The starting design was an 85-residue helical minibinder set against a bacterial HTH arsR-type domain-containing protein. Every complex described here was modelled, and every binding outcome is a prediction drawn from those models, not a measurement.

Target sequence: MLLVANPKSIEIQAKLFRGFSDPSRLSILTALHGGALTVSEIVEATGLTQSNVSNHLACLRDCGLVAAEQQGRFVYYELSDKRVGRLLILADELLADVAKGVYECTRYTIKDAKNG

Starting binder sequence: SEELRRAIERLKRLLRLIKESLRANDPERAMEYWEEAKAFFQEVFLDFPKSGESELVKQLLRLRAELAAAFVAIRRQRRRKKAQQ

Here is the predicted structure of the unmutated complex.
């Protein structure tokens, strides 16, 4: 289904990276790197509001980046694939080398939806 | 810089104290150390773009991953203690 070898494969990859570009979603994914957590535990780990965490978890689940499993009375969320965590670690390693350039760069912010 | 090196060593010490607390079956003490480490990491990270010392920054970012793992381990131990009661 998603294996269509279409000319838009780069656009799909770009969409994946836009999914990662939200600071709240990155914080949630970073917290989940260590293993499964409930919504309230993610709130504690990230400092985000419960509604914010719940909304982003819904988005991340729909995109296939996290999975949910009910254990007793609680729903636990975890990274759906170890490669999600590895990608975040690799991004941090790259950032350590290029952080100043990234921090000061304005060329990629034209029509940034996050700025509205 | 010497400040960043000291910060990294302090975070490593706090992570060690977390692990020792978990071995002692004391997840509440582990959480206290974890909260201290999280707060200190946030303070140190604000200077991240200024340092320019990539190897030290890489160590700092890996410590962030270790803090995330420590949190899960603490919550897991807390759950196990409650289940035994």
């Amino acid at each position: 289904m998603l294996l269509v070898a279409n000319p838009k494969s780069i656009e799909i990859q770009a969409k994946l990276f836009r999914g990662f570009s939200d600071p709240s979603r990155l914080s949630i994914l970073t917290a989940l790197h260590g293993g499964a957590l409930t919504v309230s535990e993610i709130v504690e780990a990230t400092g985000l509001t419960q509604s914010n965490v719940s909304n982003h978890l819904a988005c991340l689940r729909d995109c296939g980046l996290v999975a949910a499993e009910q254990q007793g009375r609680f729903v636990y969320y975890e990274l759906s694939d170890k490669r999600v965590g590895r990608l975040l670690i690799l991004a941090d390693e790259l950032l350590a080398d290029v952080a100043k350039g990234v921090y000061e760069c304005t060329r990629y912010t034209i029509k940034d939806a996050k700025n509205g | 810089s010497e400040e960043l090196r000291r910060a990294i060593e302090r975070l490593k010490r706090l992570l060690r104290l977390i692990k020792e607390s978990l071995r002692a079956n004391d997840p509440e003490r582990a959480m206290e150390y974890w909260e201290e480490a999280k707060a200190f990491f946030q303070e140190v990270f604000l200077d991240f773009p200024k340092s320019g010392e990539s190897e030290l920054v890489k160590q700092l970012l890996r410590l962030r991953a270790e803090l995330a793992a420590a949190f899960v381990a603490i919550r897991r131990q807390r759950r196990r203690k409650k289940a035994q009661q």

The binder lay on the target through its second and third helices. On helix 3, Ser54, Val57, Lys58, Leu61 and Arg64 ran along the target helix bearing Asp92, Ala96 and Asp97. Further on, Phe71, Val72, Arg75 and Arg79 met the target loop around Leu37 and the acidic helix bearing Glu41 and Glu44. Helix 2 added contacts through Lys38, Phe48 and Pro49. This design served as the first baseline.

The first mutant combined lysine 38 to threonine with valine 72 to tyrosine. Lys38 had hydrogen-bonded to the backbone of target Glu44 and Ala45, while Val72 rested on target Gly34, Gly35 and Leu37. Built from the baseline, the mutant was predicted to be the weaker binder and was dropped. It gave no reliable pose, so its contacts could not show which swap was responsible.

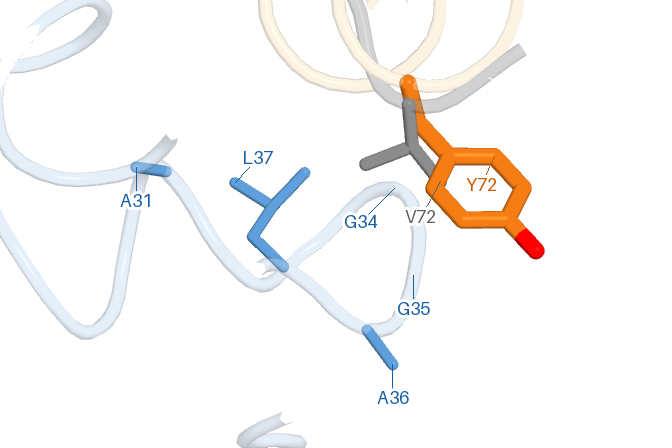
Valine 72 to tyrosine, with the old side chain gray, the new one orange, and target Ala31, Gly34, Gly35, Ala36 and Leu37 blue. Only one of the repeated predictions is pictured each time, with dashes for its possible hydrogen bonds; some don't hold up in repeat predictions, and the text doesn't count them.

Alanine 65 to arginine changed a helix 3 residue that only grazed target His33. When this swap was introduced, predicted binding improved greatly, and the mutant became the baseline. Arg65 lay against target His33 and Ile89 and formed a salt bridge with Asp92. Its long side chain probably filled space that alanine left empty while bringing a positive charge to an acidic patch.

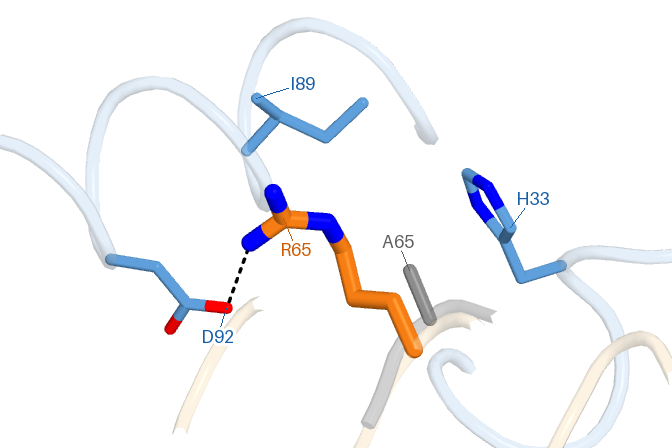
Alanine 65 to arginine, with target His33, Ile89 and Asp92.

Phenylalanine 48 to histidine altered a helix 2 residue that, in this baseline, just brushed target Ala99. Computed binding strength seemed lower than the baseline's, so Phe48 stayed. His48 made no lasting contact with the target. A smaller, more polar ring may have suited this spot less well, though so light a contact explained little.

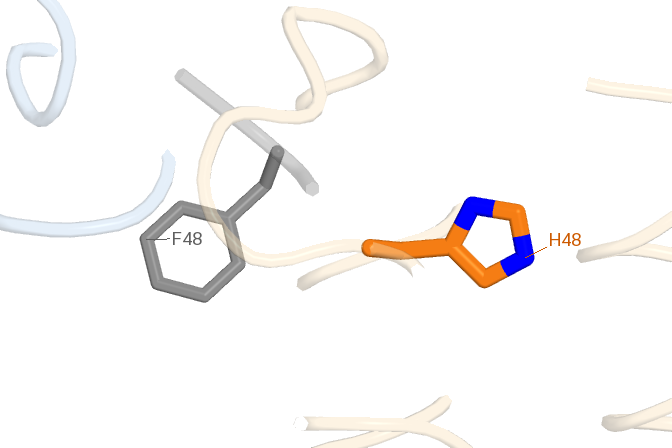
Phenylalanine 48 to histidine, with the old binder laid onto the new pose and no target residue near enough to draw.

Lysine 38 to leucine replaced the helix 2 side chain that hydrogen-bonded to the backbone of target Glu44 and Ala45. With this swap made, binding was predicted to be poorer, and Lys38 was kept. Leu38 found no stable partner on the target. The likely reason was that lysine can donate hydrogen bonds to carbonyls near the end of a helix, which a hydrocarbon side chain cannot do.

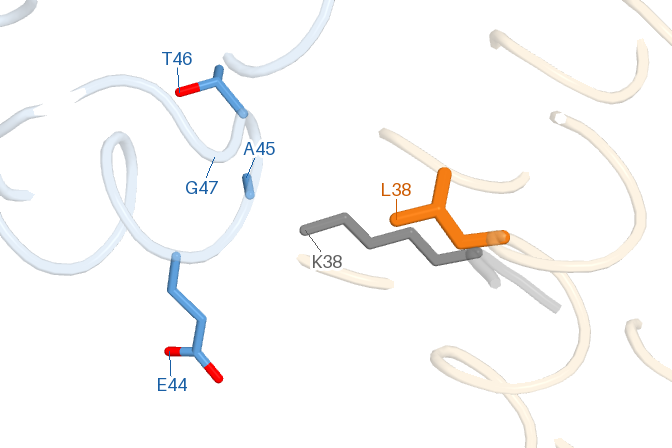
Lysine 38 to leucine, with target Glu44, Ala45, Thr46 and Gly47.

Phenylalanine 71 to tyrosine added a hydroxyl to the helix 3 ring seated against target Leu37, Glu41, Glu44 and Ala45. Expected binding was on par with the baseline, which stayed as it was. Tyr71 kept that packing and hydrogen-bonded to target Glu44 and the backbone of Glu41. These bonds may only have repaid the cost of taking the hydroxyl out of water.

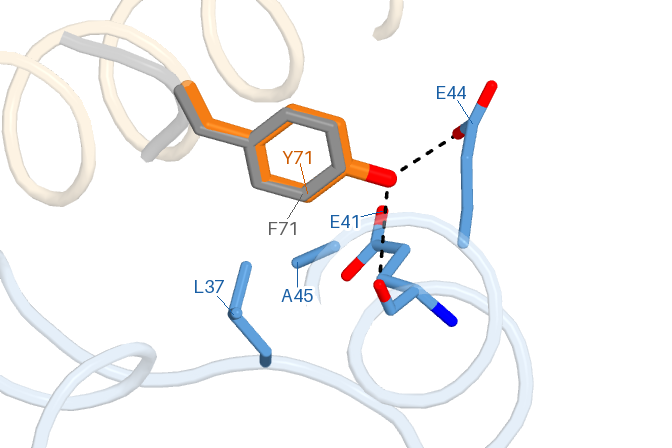
Phenylalanine 71 to tyrosine, with target Leu37, Glu41, Glu44 and Ala45.

Lysine 82 to alanine shortened a residue near the end of helix 3 that had no persistent target contact. The resulting mutant was predicted to bind neither more strongly nor more weakly, and it was not carried forward. Ala82 also stayed clear of the target, consistent with a position outside the interface.

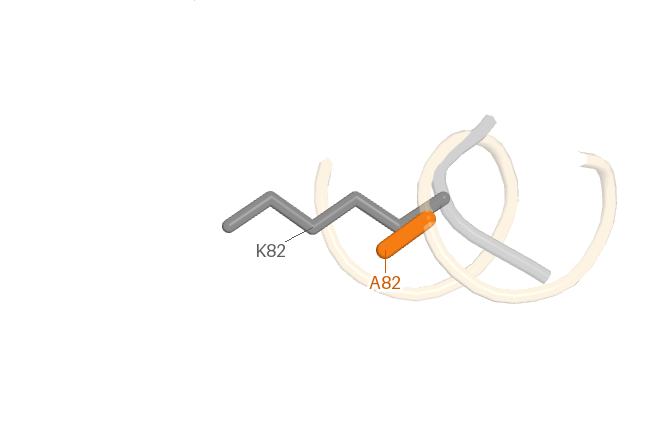
Lysine 82 to alanine, with no target residue near enough to draw.

Alanine 68 to isoleucine enlarged a helix 3 residue that sat against target Thr30. When it was introduced, modelled binding declined sharply, so Ala68 remained. Ile68 touched target Thr30 and Ala31, but binder Trp34 lost its contact with target Ala45, and binder Arg65 came away from target His33. The branched side chain probably acted as a wedge where the proteins approached closely.

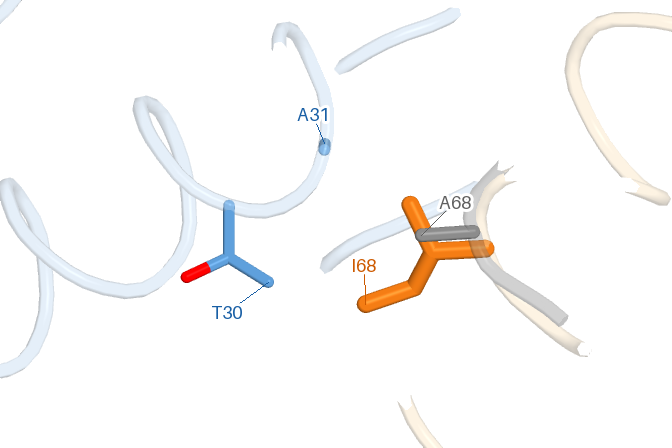
Alanine 68 to isoleucine, with target Thr30 and Ala31.

Arginine 64 to glycine removed a helix 3 side chain that formed a salt bridge with target Asp92. Binding was predicted to be far poorer with this swap, and it was discarded. Gly64 had no steady hold on the target. Losing the charge pair was one likely cost, and the flexibility of glycine may also have destabilized the main binding helix.

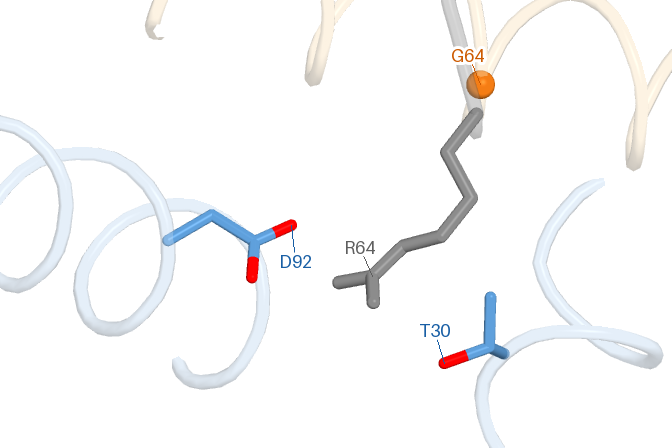
Arginine 64 to glycine, with target Thr30 and Asp92.

Arginine 75 to alanine trimmed a helix 3 residue that lay on target Glu41 and formed salt bridges with Glu41 and Glu44. For this mutant, expected binding was much stronger, and it became the baseline. Ala75 still touched target Glu41. Elsewhere, binder Arg78 gained a salt bridge with target Glu44, binder Met31 settled against that same glutamate, and binder Arg79 hydrogen-bonded to the backbone of target Ala36. Despite its own salt bridges, the bulky arginine may have kept its neighbours from better positions.

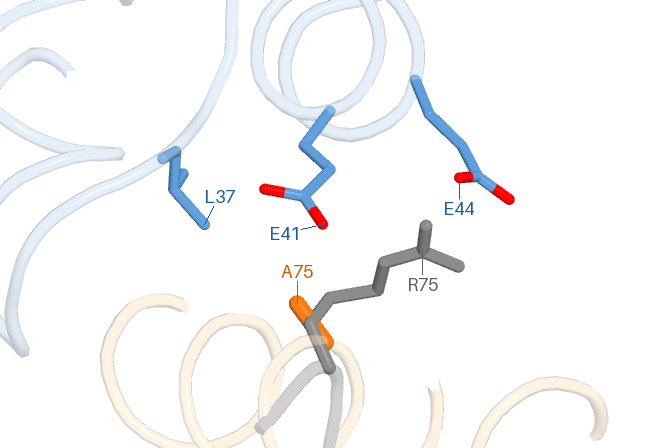
Arginine 75 to alanine, with target Leu37, Glu41 and Glu44.

Arginine 79 to tyrosine came one turn further along helix 3. Arg79 had bonded to the backbone of target Ala36, paired with Glu41 and leaned on Tyr76. Predicted binding strength was far lower than the baseline's, and the swap was rejected. Tyr79 touched target Phe74 instead, and binder Ala68 left target Thr30. Binder Lys58 gained a salt bridge with target Asp97, and binder Arg76 took up the bond to Ala36, but these apparently could not replace the charge and fit of Arg79.

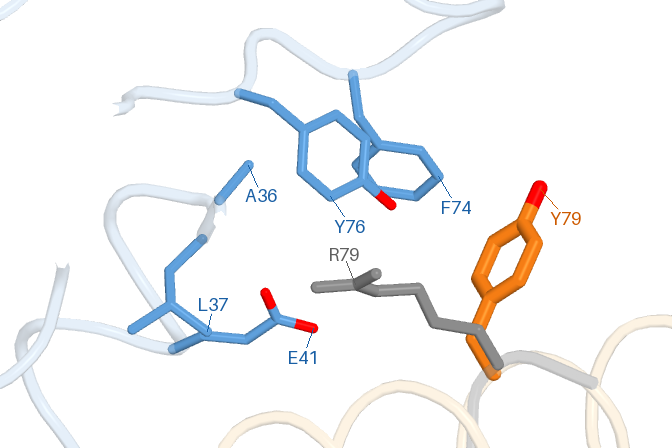
Arginine 79 to tyrosine, with target Ala36, Leu37, Glu41, Phe74 and Tyr76.

The next mutant paired glutamate 35 to arginine with lysine 58 to arginine. Glu35, on helix 2, had sat near the like-charged target Glu44, and Lys58, on helix 3, had rested on target Ala96. When both swaps were introduced, predicted binding improved, and both entered the baseline. Arg35 formed a salt bridge with target Glu44, which binder Met31 no longer touched. Arg58 lay against target Glu93 and Ala96 and formed salt bridges with Glu93 and Asp97. Better charge matching was the likely reason, though this mutant could not divide the credit.

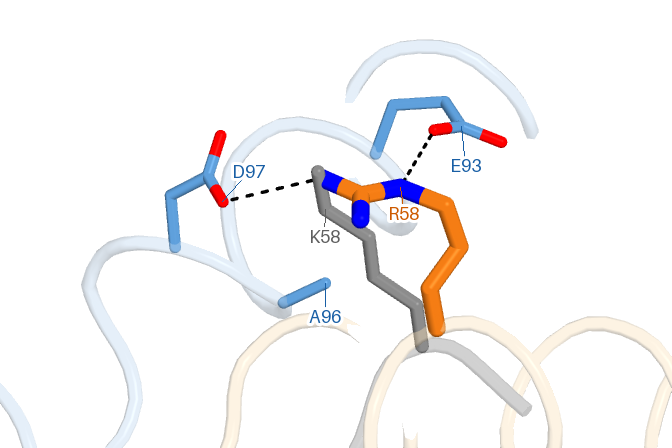
Lysine 58 to arginine, with target Glu93, Ala96 and Asp97.

Arginine 35 to asparagine put a neutral residue in place of the one now paired with target Glu44. Computed binding seemed level with the baseline, which kept Arg35. Asn35 made no lasting target contact, and binder Met31 returned to Glu44. The salt bridge therefore looked dispensable, suggesting that the preceding gain came from removing the negative charge at position 35, from Arg58, or from both.

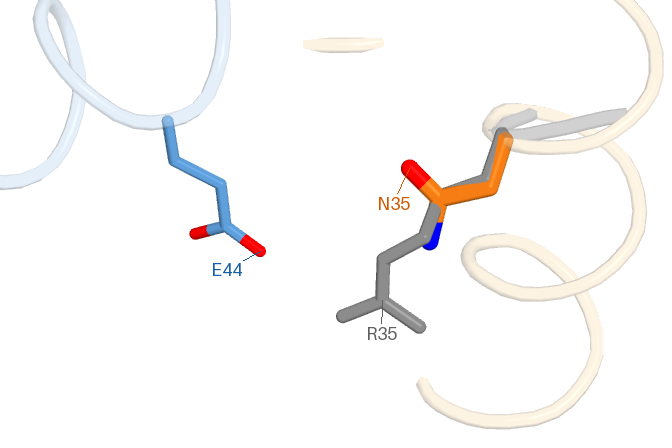
Arginine 35 to asparagine, with target Glu44.

Valine 72 to tyrosine was then tried alone, at the helix 3 position resting on target Gly34, Gly35 and Leu37. With this swap made, binding was predicted to be comparable, and Val72 stayed. Tyr72 covered the same glycines and touched Ala36 in place of Leu37. Binder Pro49 gained contact with target Ala99, while binder Ala68 lost target Thr30. The loop seemed to accept either side chain. This cast suspicion on the Lys38 swap in the first mutant, although the baseline had changed since then.

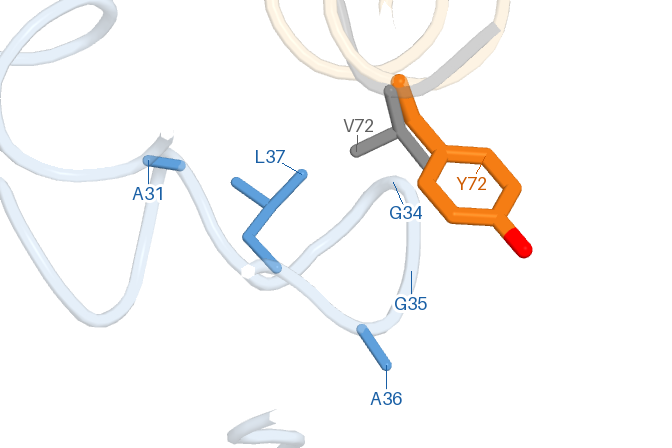
Valine 72 to tyrosine, with target Ala31, Gly34, Gly35, Ala36 and Leu37.

Arginine 13 to lysine changed a helix 1 residue with no stable target contact. Expected binding was on par with the baseline, and the swap was not retained. Lys13 did not engage the target either. Keeping the same charge away from the interface probably left little to change.

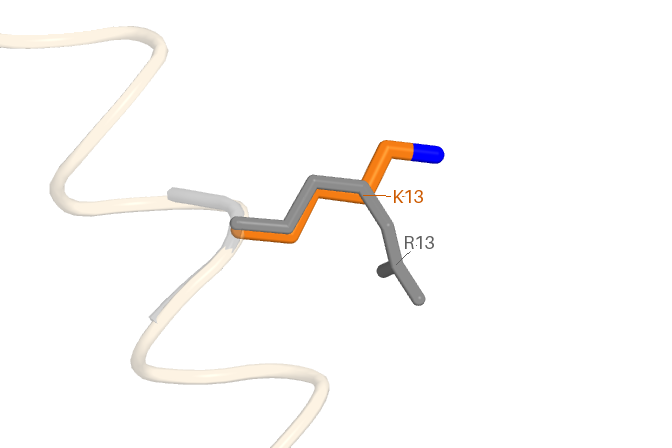
Arginine 13 to lysine, with no target residue near enough to draw.

Phenylalanine 71 to leucine was combined with arginine 79 to methionine. Phe71 had nestled among target Leu37, Glu41, Glu44 and Ala45, while Arg79 engaged target Ala36, Glu41 and Tyr76. This mutant was predicted to be much the weaker binder and was dropped. Leu71 reached only Ala45, and Met79 merely skimmed Tyr76. Binder Met31 regained target Glu44, but binder Arg78 lost its salt bridge there and binder Ala68 left target Thr30. Reduced packing and lost polar contacts could both have contributed, and their effects were not separable.

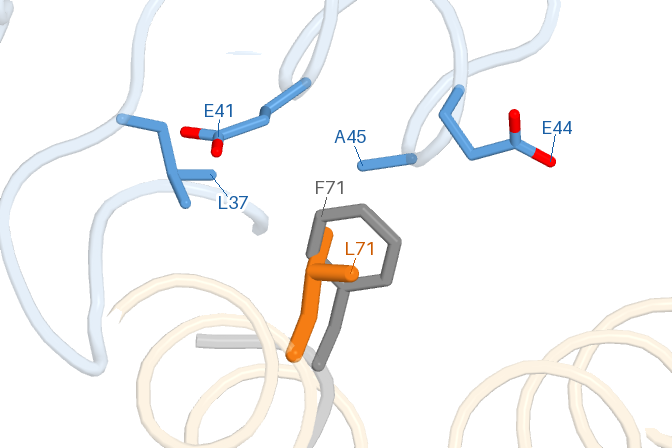
Phenylalanine 71 to leucine, with target Leu37, Glu41, Glu44 and Ala45.

Serine 54 to tryptophan was made together with arginine 65 to valine, both on helix 3. Ser54 had hydrogen-bonded to target Asp97 and the backbone of Ala96, and Arg65 had contacted target His33, Ile89 and Asp92. When the pair was introduced, modelled binding declined, and the baseline stood. Trp54 lay against target Ala99, Lys100 and Tyr103, while Val65 kept His33 and Ile89 without the salt bridge to Asp92. Binder Arg58 lost target Glu93 and binder Leu61 lost target Leu95, though binder Met31 regained target Glu44. The new packing apparently did not repay the lost polar bonds, but neither swap could be blamed alone.

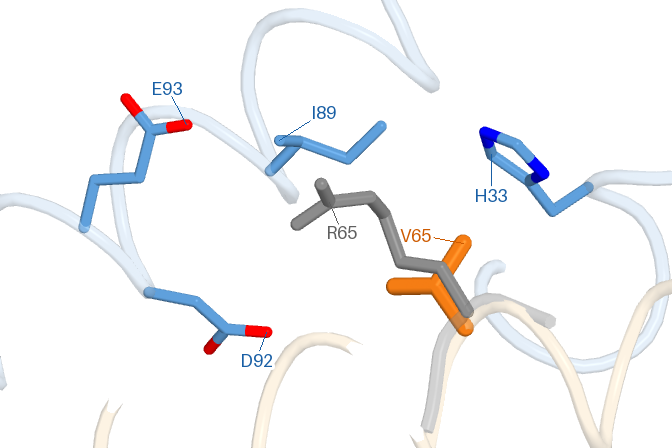
Arginine 65 to valine, with target His33, Ile89, Asp92 and Glu93.

The best design overall carried glutamate 35 to arginine, lysine 58 to arginine, alanine 65 to arginine and arginine 75 to alanine. It was predicted to bind far better than the start, and its interface was modelled with confidence.

Final binder sequence: SEELRRAIERLKRLLRLIKESLRANDPERAMEYWREAKAFFQEVFLDFPKSGESELVRQLLRLRRELAAAFVAIARQRRRKKAQQ

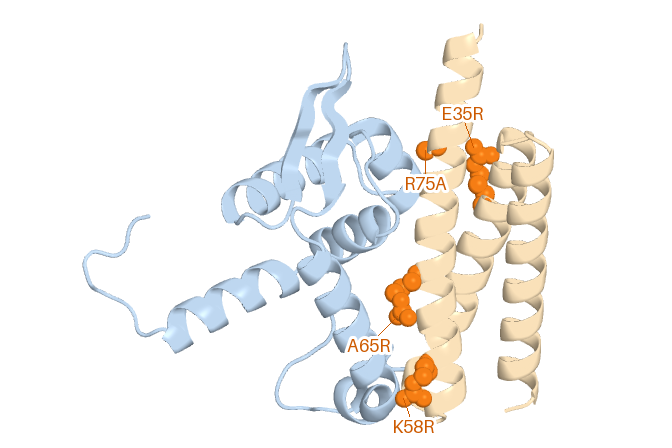
The whole final complex, with the target pale blue, the binder pale orange and the side chains that differ from the start as orange spheres.

Taken together, the predictions favored a binder that met this target's acidic helices with well-placed positive charge. That meant arginines at binder positions 64 and 65 for target Asp92, at 79 for target Glu41, and possibly at 58 for target Glu93 and Asp97. They also favored lysine at 38 for bonding to the target backbone, and an aromatic ring at 71, where phenylalanine and tyrosine served equally. Position 35 accepted arginine or asparagine, position 72 accepted valine or tyrosine, and the swaps at 13 and 82 made little difference. The predictions argued against stripping the polar side chains from 38, 64 or 79, and against bulk at 68 and 75. Alanine was preferred at both, even though the larger residues made contacts of their own.